Student: How does a binder hold on to a helical surface where exposed hydrophobic side chains lie among charges of both signs? The target is an ANTAR domain-containing protein from Rhodococcus sp. OK302, and the starting design is an 89-residue minibinder.

Target: MFPNHDPIHSSMDTTRSSGSDVVTTARGILATGRGYNQRQAFDELMDVAKRQHVSVVSAARQLIDAVQGTSDYVPTEWVELVHRVHTAP

Starting design: MERFIRYLLNLMDEAIENNDLFSSVLNMGGFSEELDRFEREGGELARQFIRAIKEAQRAAERSDISEEEKEEIQDNLYYAFYDFRKELQ

Computed backbone of the complex, before any changes:
């Protein structure tokens, strides 16, 4: 019997940019859903984070969770975007 | 001075777009005197932005920094950049 993880995989579990990966994913969602370039997507993410007084990572995670349907809470700014994603043809 | 600020803002936009914030702030190492001058002469938001850059530079040079600490430093830099850029508009 050998481990479920290859030995090399354990060295890849350490991500220095896990919060950055979340922010990048959220910006991608906004870029696609709003037709934004990356600067516009960042600005909206920061607007929501600042309004809610939370970290950028937290705001990004809220968007991701809302789009995935794993959260009951959807920030006001993203209600119609999330609805479109959930009802897209 | 204004040219240096424009350079900083463009570099930050690119760093965010390319997800390489810590590498980008290390490349500012040759401008330490300009950063120091702006920190002294700038308003409160400029000072906070320069301090956030310097903190990220120190973090990028550390081999023992935790991912949680990196995320906090990155978050602070994103907020300082956003607030400073909004002041200029």
């Amino acid at each position: 019997m050998f481990p479920n993880h290859d030995p090399i995989h354990s060295s890849m579990d350490t991500t220095r940019s896990s919060g950055s990966d979340v922010v990048t994913t959220a910006r991608g969602i906004l870029a696609t859903g709003r037709g934004y370039n990356q600067r516009q997507a960042f600005d909206e993410l920061m607007d929501v984070a600042k309004r809610q007084h939370v970290s950028v990572v937290s705001a990004a995670r809220q968007l991701i969770d809302a789009v995935q349907g794993t959260s009951d809470y959807v920030p006001t700014e993203w209600v119609e975007l999330v609805h479109r994603v959930h009802t897209a043809p | 001075m204004e040219r240096f600020i424009r350079y900083l803002l463009n570099l930050m936009d690119e760093a965010i777009e390319n997800n390489d914030l810590f590498s980008s702030v290390l490349n500012m190492g040759g401008f330490s005197e300009e950063l120091d001058r702006f920190e002294r002469e700038g308003g409160e938001l400029a000072r906070q932005f320069i301090r956030a850059i310097k903190e990220a530079q120190r973090a990028a040079e550390r081999s023992d920094i935790s991912e949680e600490e990196k995320e906090e430093i990155q978050d602070n830099l994103y907020y300082a950049f956003y607030d400073f850029r909004k002041e200029l508009q």

Tutor: It has to cover the target's Phe42, Met46 and Val56 while accommodating the positive Arg27, Arg39 and Lys50 and the negative Asp21, Asp43 and Asp47. The binder approaches mainly with helices 1 and 4. Every structure and binding effect we discuss is inferred by computation, not observed.

Student: What does the first round's change, Asp75Asn in the binder's helix 4, do?

Tutor: It scores below the starting design. Asp75 rests against the target's Ser55 and hydrogen-bonds to the backbone of Val56, while the variant has no reliable pose. Asparagine is nearly the same size, so the lost charge may matter.

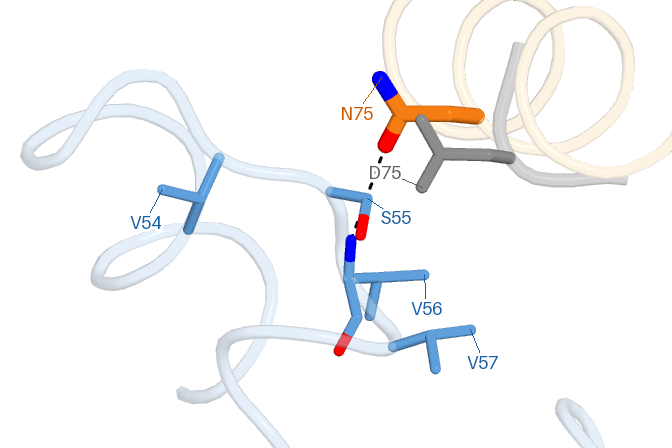
Asp75Asn near the target's Ser55 and Val56, with the old side chain gray, the new one orange and target residues blue. Here and below, any dashes link polar atoms that lie close in one sampled model; the text counts only contacts that most of the models share.

Student: What about Asp13Arg, in helix 1?

Tutor: The modelled interface deteriorates sharply. Asp13 forms a salt bridge with the target's Arg39. The variant cannot be placed with confidence, plausibly because attraction becomes repulsion between two arginines.

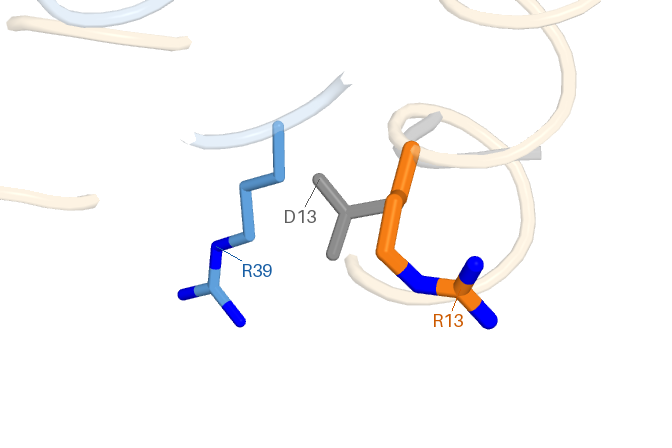
Asp13Arg, laid onto the earlier pose, with the target's Arg39.

Student: And Asp75Gln?

Tutor: That scores far below the starting design, with an uncertain pose. Glutamine is both neutral and longer, which probably suits the close approach to the target's Val56 backbone poorly.

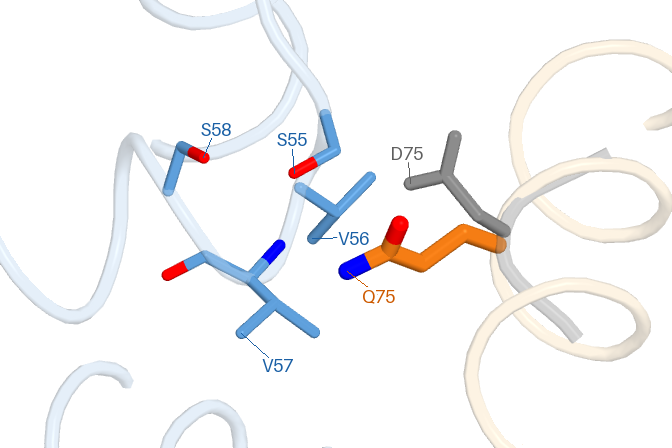
Asp75Gln, overlaid on the earlier pose, near the target's Ser55 and Val56.

Student: Suppose Tyr78Ile and Tyr82Lys come together in helix 4.

Tutor: The modelled interface deteriorates badly. Tyr78 lies against the target's Phe42 and Val56; Tyr82 covers Asp43, Met46 and Lys50 and hydrogen-bonds to Asp47. No dependable pose emerges. Losing two broad rings could leave that surface poorly covered, but this round cannot divide the blame.

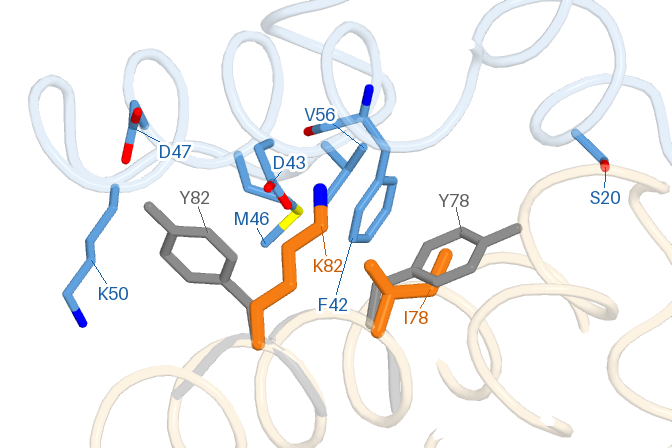
Tyr78Ile and Tyr82Lys, laid onto the earlier pose, with the target's Phe42, Met46, Asp47 and Val56.

Student: How does Arg85Gln fare, further along that helix?

Tutor: It scores below the starting design. Arg85 lies against the target's Arg39, despite their like charges, and makes a salt bridge with Asp43. Glutamine's placement is unresolved, but a shorter, neutral side chain could not keep that bridge.

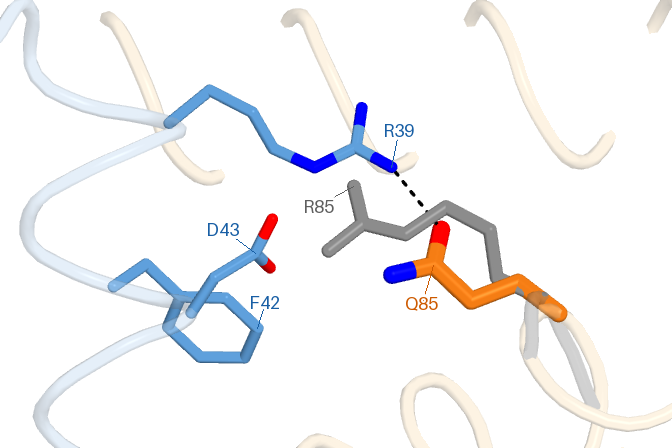
Arg85Gln with the target's Arg39, Phe42 and Asp43.

Student: What happens when Glu71Asp, also in helix 4, accompanies Asp75Asn?

Tutor: The modelled interface deteriorates. Glu71 hydrogen-bonds to the target's Ser18 and touches Gly19, and the double variant offers no trustworthy contacts to compare. Asp75Asn alone already loses ground, so this says little about Glu71Asp.

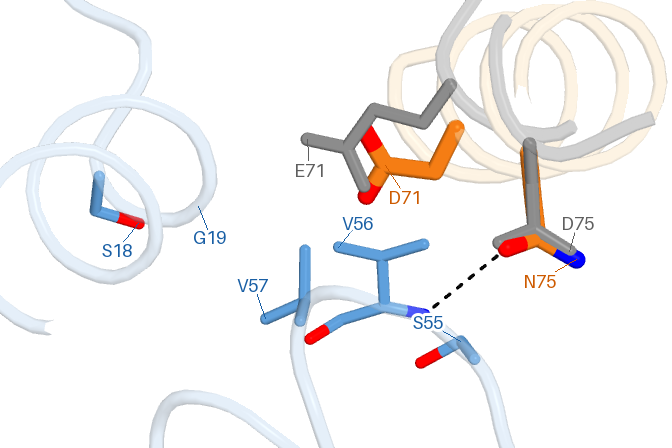
Glu71Asp and Asp75Asn near the target's Ser18, Gly19 and Val56.

Student: And Glu71Lys on its own?

Tutor: It scores far below the starting design, and its pose is in doubt. Lysine cannot accept a hydrogen bond from the target's Ser18, and its positive charge may be unwelcome beside the start of a target helix, where acids often sit well.

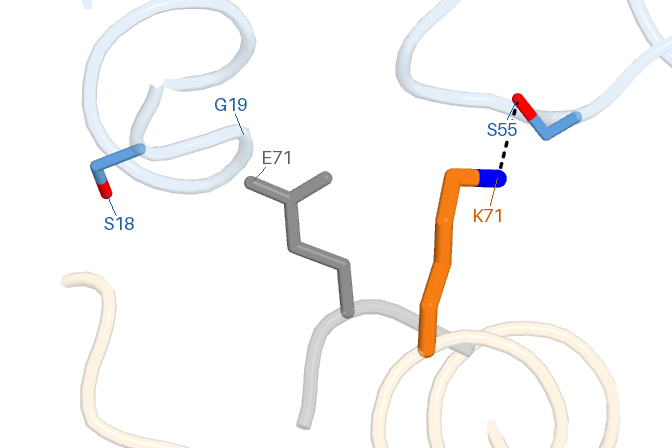
Glu71Lys near the target's Ser18, Gly19 and Ser55.

Student: What does Tyr82Glu do?

Tutor: The modelled interface deteriorates severely, leaving no convincing arrangement. Glutamate removes the ring over the target's Met46 and would bring negative charge toward Asp43 and Asp47. Since the variant with lysine here also suffers, the ring may be the common need.

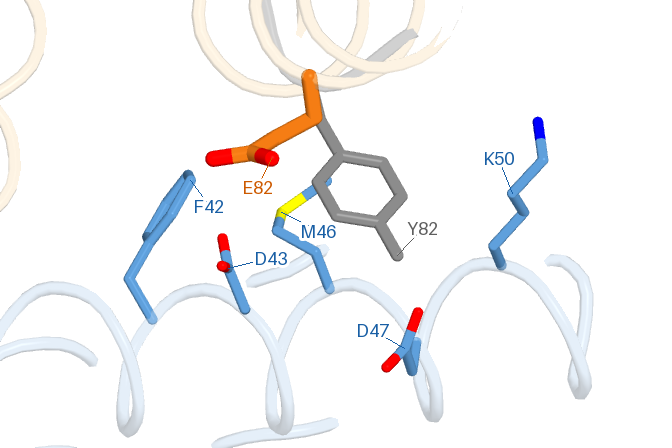
Tyr82Glu, overlaid on the earlier pose, with the target's Asp43, Met46, Asp47 and Lys50.

Student: What about Glu17His, in helix 1?

Tutor: It scores about level with the starting design. Glu17 leans on the target's Gln38, whereas histidine only grazes Gln38 and Arg27. That contact apparently contributes little.

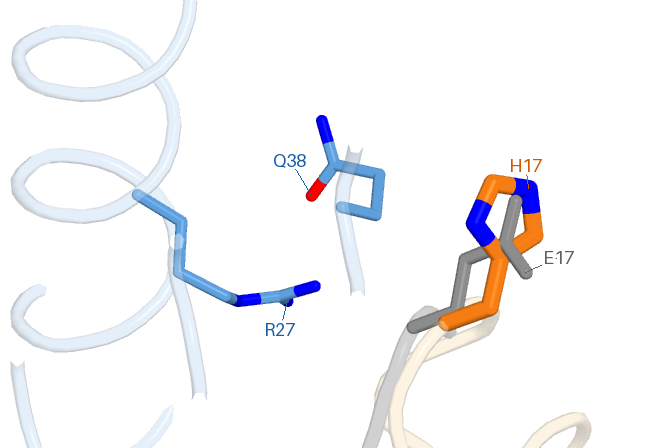
Glu17His with the target's Arg27 and Gln38.

Student: And Glu17Asp?

Tutor: The modelled interface is essentially no better or worse. Aspartate trades the contact with the target's Gln38 for a salt bridge with Arg27. A new charge pair need not pay, perhaps because water competes for both partners. The starting design remains the best design so far.

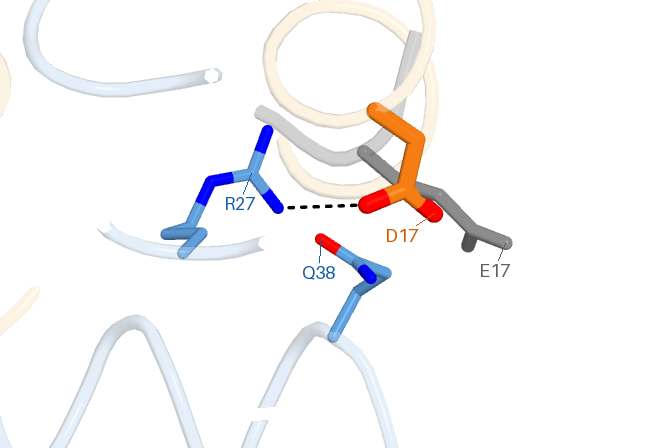
Glu17Asp with the target's Arg27 and Gln38.

Student: How does Asp75Gly turn out?

Tutor: It scores far below the starting design and has no settled pose. Glycine leaves no side chain to meet the target's Ser55 or Val56 backbone, and it can loosen a helix. Together with the asparagine and glutamine results, this suggests a need for a short acid.

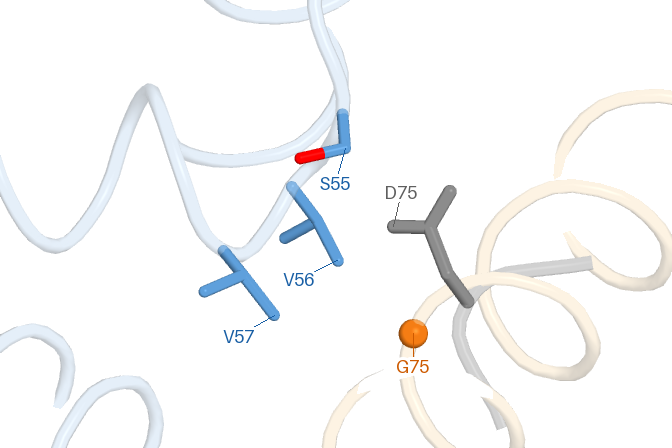
Asp75Gly near the target's Ser55, Val56 and Val57.

Student: What comes of Arg85Lys?

Tutor: The modelled interface deteriorates greatly, and the binder's position becomes uncertain. Lysine keeps the charge but, like glutamine, lacks arginine's flat guanidinium group, which may be what lies against the target's Arg39 while reaching Asp43. The contacts do not explain why lysine fares worse than glutamine.

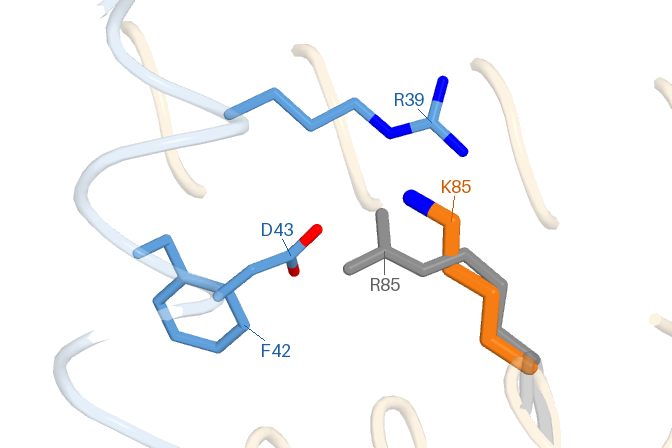
Arg85Lys, laid onto the earlier pose, with the target's Arg39, Phe42 and Asp43.

Student: Suppose Glu71Asp is paired with Phe81Tyr, both in helix 4.

Tutor: The pair scores far above the starting design and becomes the best design so far. Asp71 gives up the hydrogen bond to the target's Ser18 and only brushes Gly19, while Tyr81 lies against Phe42 as phenylalanine does. The acid and the ring both survive, but these contacts do not account for the gain. Neither change appears alone, so they share the credit and both carry forward.

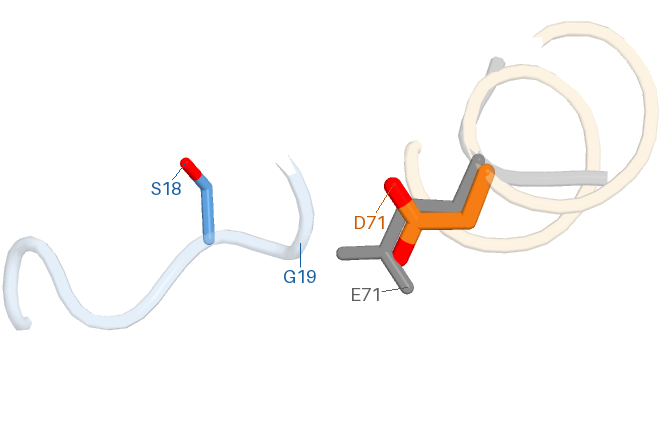
Glu71Asp beside the target's Ser18 and Gly19.

Student: On that design, what does Leu9Phe in helix 1 do?

Tutor: The modelled interface improves, and the change is kept. Neither side chain makes lasting contact with the target. The larger ring might adjust the binder's own packing, but that is conjecture.

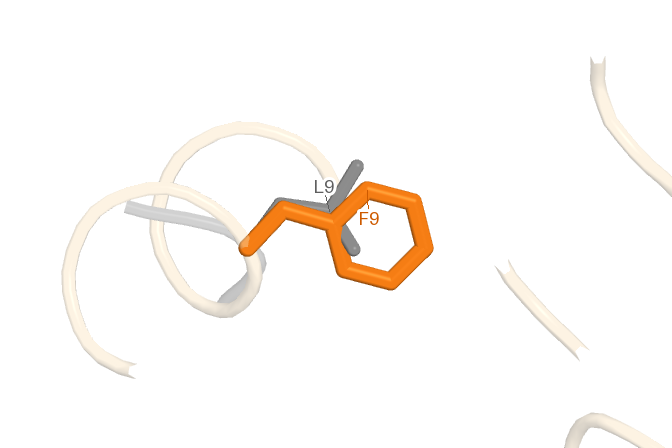
Leu9Phe, with no target residue close enough to draw.

Student: And adding Gln74Leu, in helix 4?

Tutor: It scores far above the Phe9 design, giving a new best design so far. Both glutamine and leucine sit against the target's Ser20, and elsewhere the binder's Tyr79 loses its contact with Val56. Leucine may help because it needs no hydrogen-bond partner when shielded from water, and it favors a helix. The contacts alone do not explain so large a gain.

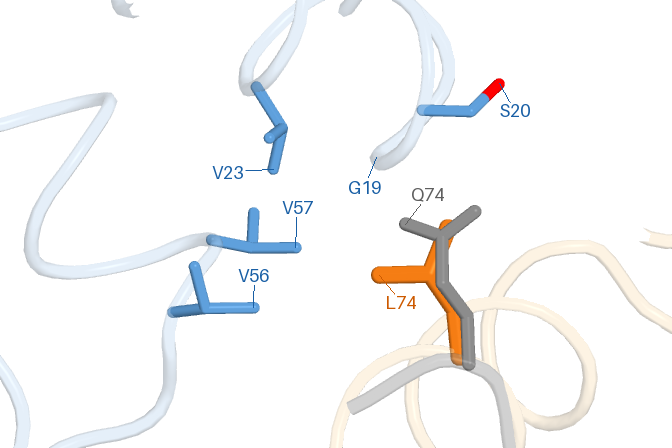
Gln74Leu with the target's Ser20, Val23 and Val56.

Student: What about Glu67Ser together with Tyr82Glu, again in helix 4?

Tutor: The modelled interface deteriorates steeply from the best design so far, with no credible pose. Glu67 only skims the target's Ser18, whereas Tyr82 by now covers Phe42 along with its earlier partners. Tyr82Glu is the likelier cause, given its earlier result alone; the effect of Glu67Ser stays unknown.

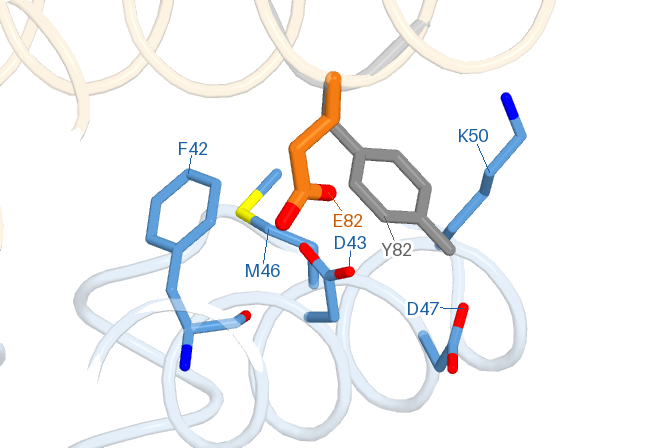
Tyr82Glu, overlaid on the earlier pose, with the target's Phe42, Met46 and Asp47.

Student: How does Asn19Asp fare, in the binder's loop after helix 1?

Tutor: It scores roughly even with the best design so far and is not kept. Asn19 hydrogen-bonds to the target's Ser20, Asp21 and Thr24. Aspartate retains only the Ser20 bond and sits near the like-charged Asp21, apparently at little cost.

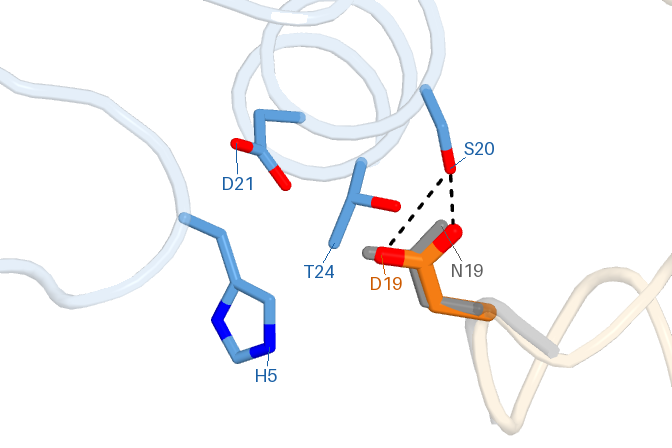
Asn19Asp with the target's Ser20, Asp21 and Thr24.

Student: And Asn19Glu?

Tutor: This scores below the best design so far. Glutamate touches and hydrogen-bonds to the target's Thr24, but loses Ser20 and also lies near Asp21. Meanwhile the binder's Asp75 stops packing against Val56. Since aspartate is tolerated with the same charge, the extra length is the likelier problem.

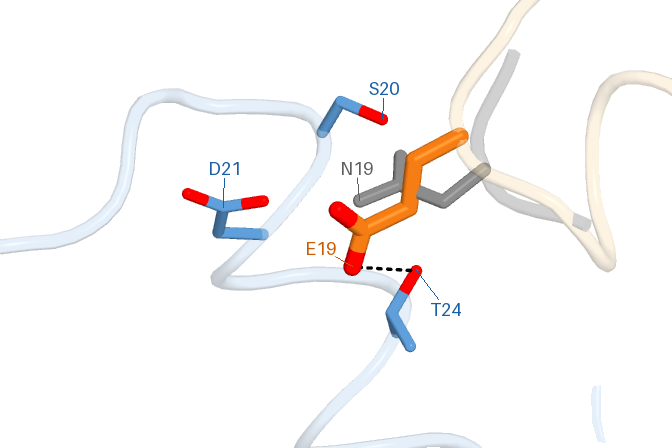
Asn19Glu with the target's Ser20, Asp21 and Thr24.

Student: Which design comes out best overall?

Tutor: The one carrying Leu9Phe, Glu71Asp, Gln74Leu and Phe81Tyr. It scores far above the start, and its predicted interface is confident. In this model, Asp71 hydrogen-bonds to the backbone of the target's Gly19.

Final design: MERFIRYLFNLMDEAIENNDLFSSVLNMGGFSEELDRFEREGGELARQFIRAIKEAQRAAERSDISEEEKDEILDNLYYAYYDFRKELQ

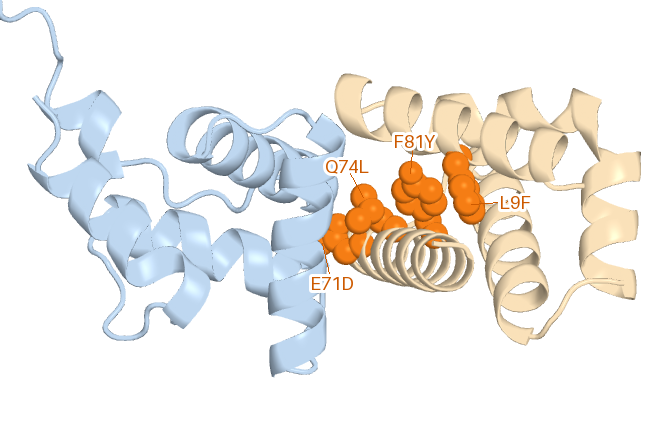
The final complex, with the target pale blue, the binder pale orange and side chains that differ from the start as orange spheres.

Student: So what does this target want from a binder?

Tutor: The predictions favor an aromatic face on the binder's helix 4, with tyrosines at 78, 79, 81 and 82 covering the target's Phe42, Met46, Val56 and Lys50, though Tyr79 is never varied. Around it, they favor Asp75 at the target's Val56 backbone, Asp13 opposite Arg39, and arginine specifically at 85, beside Arg39 and Asp43. Near the target's Gly19 and Ser20, they prefer an acid at binder position 71, leucine at 74 and a short polar residue at 19. Phe9 helps without steady target contact, Asp71 and Tyr81 are supported only as a pair, and position 17 tolerates both replacements.

The predictions argue against positive charge at binder positions 13 or 71, a neutral replacement for Asp75, a charged side chain in place of Tyr82, lysine or glutamine at 85, and the longer acid at 19.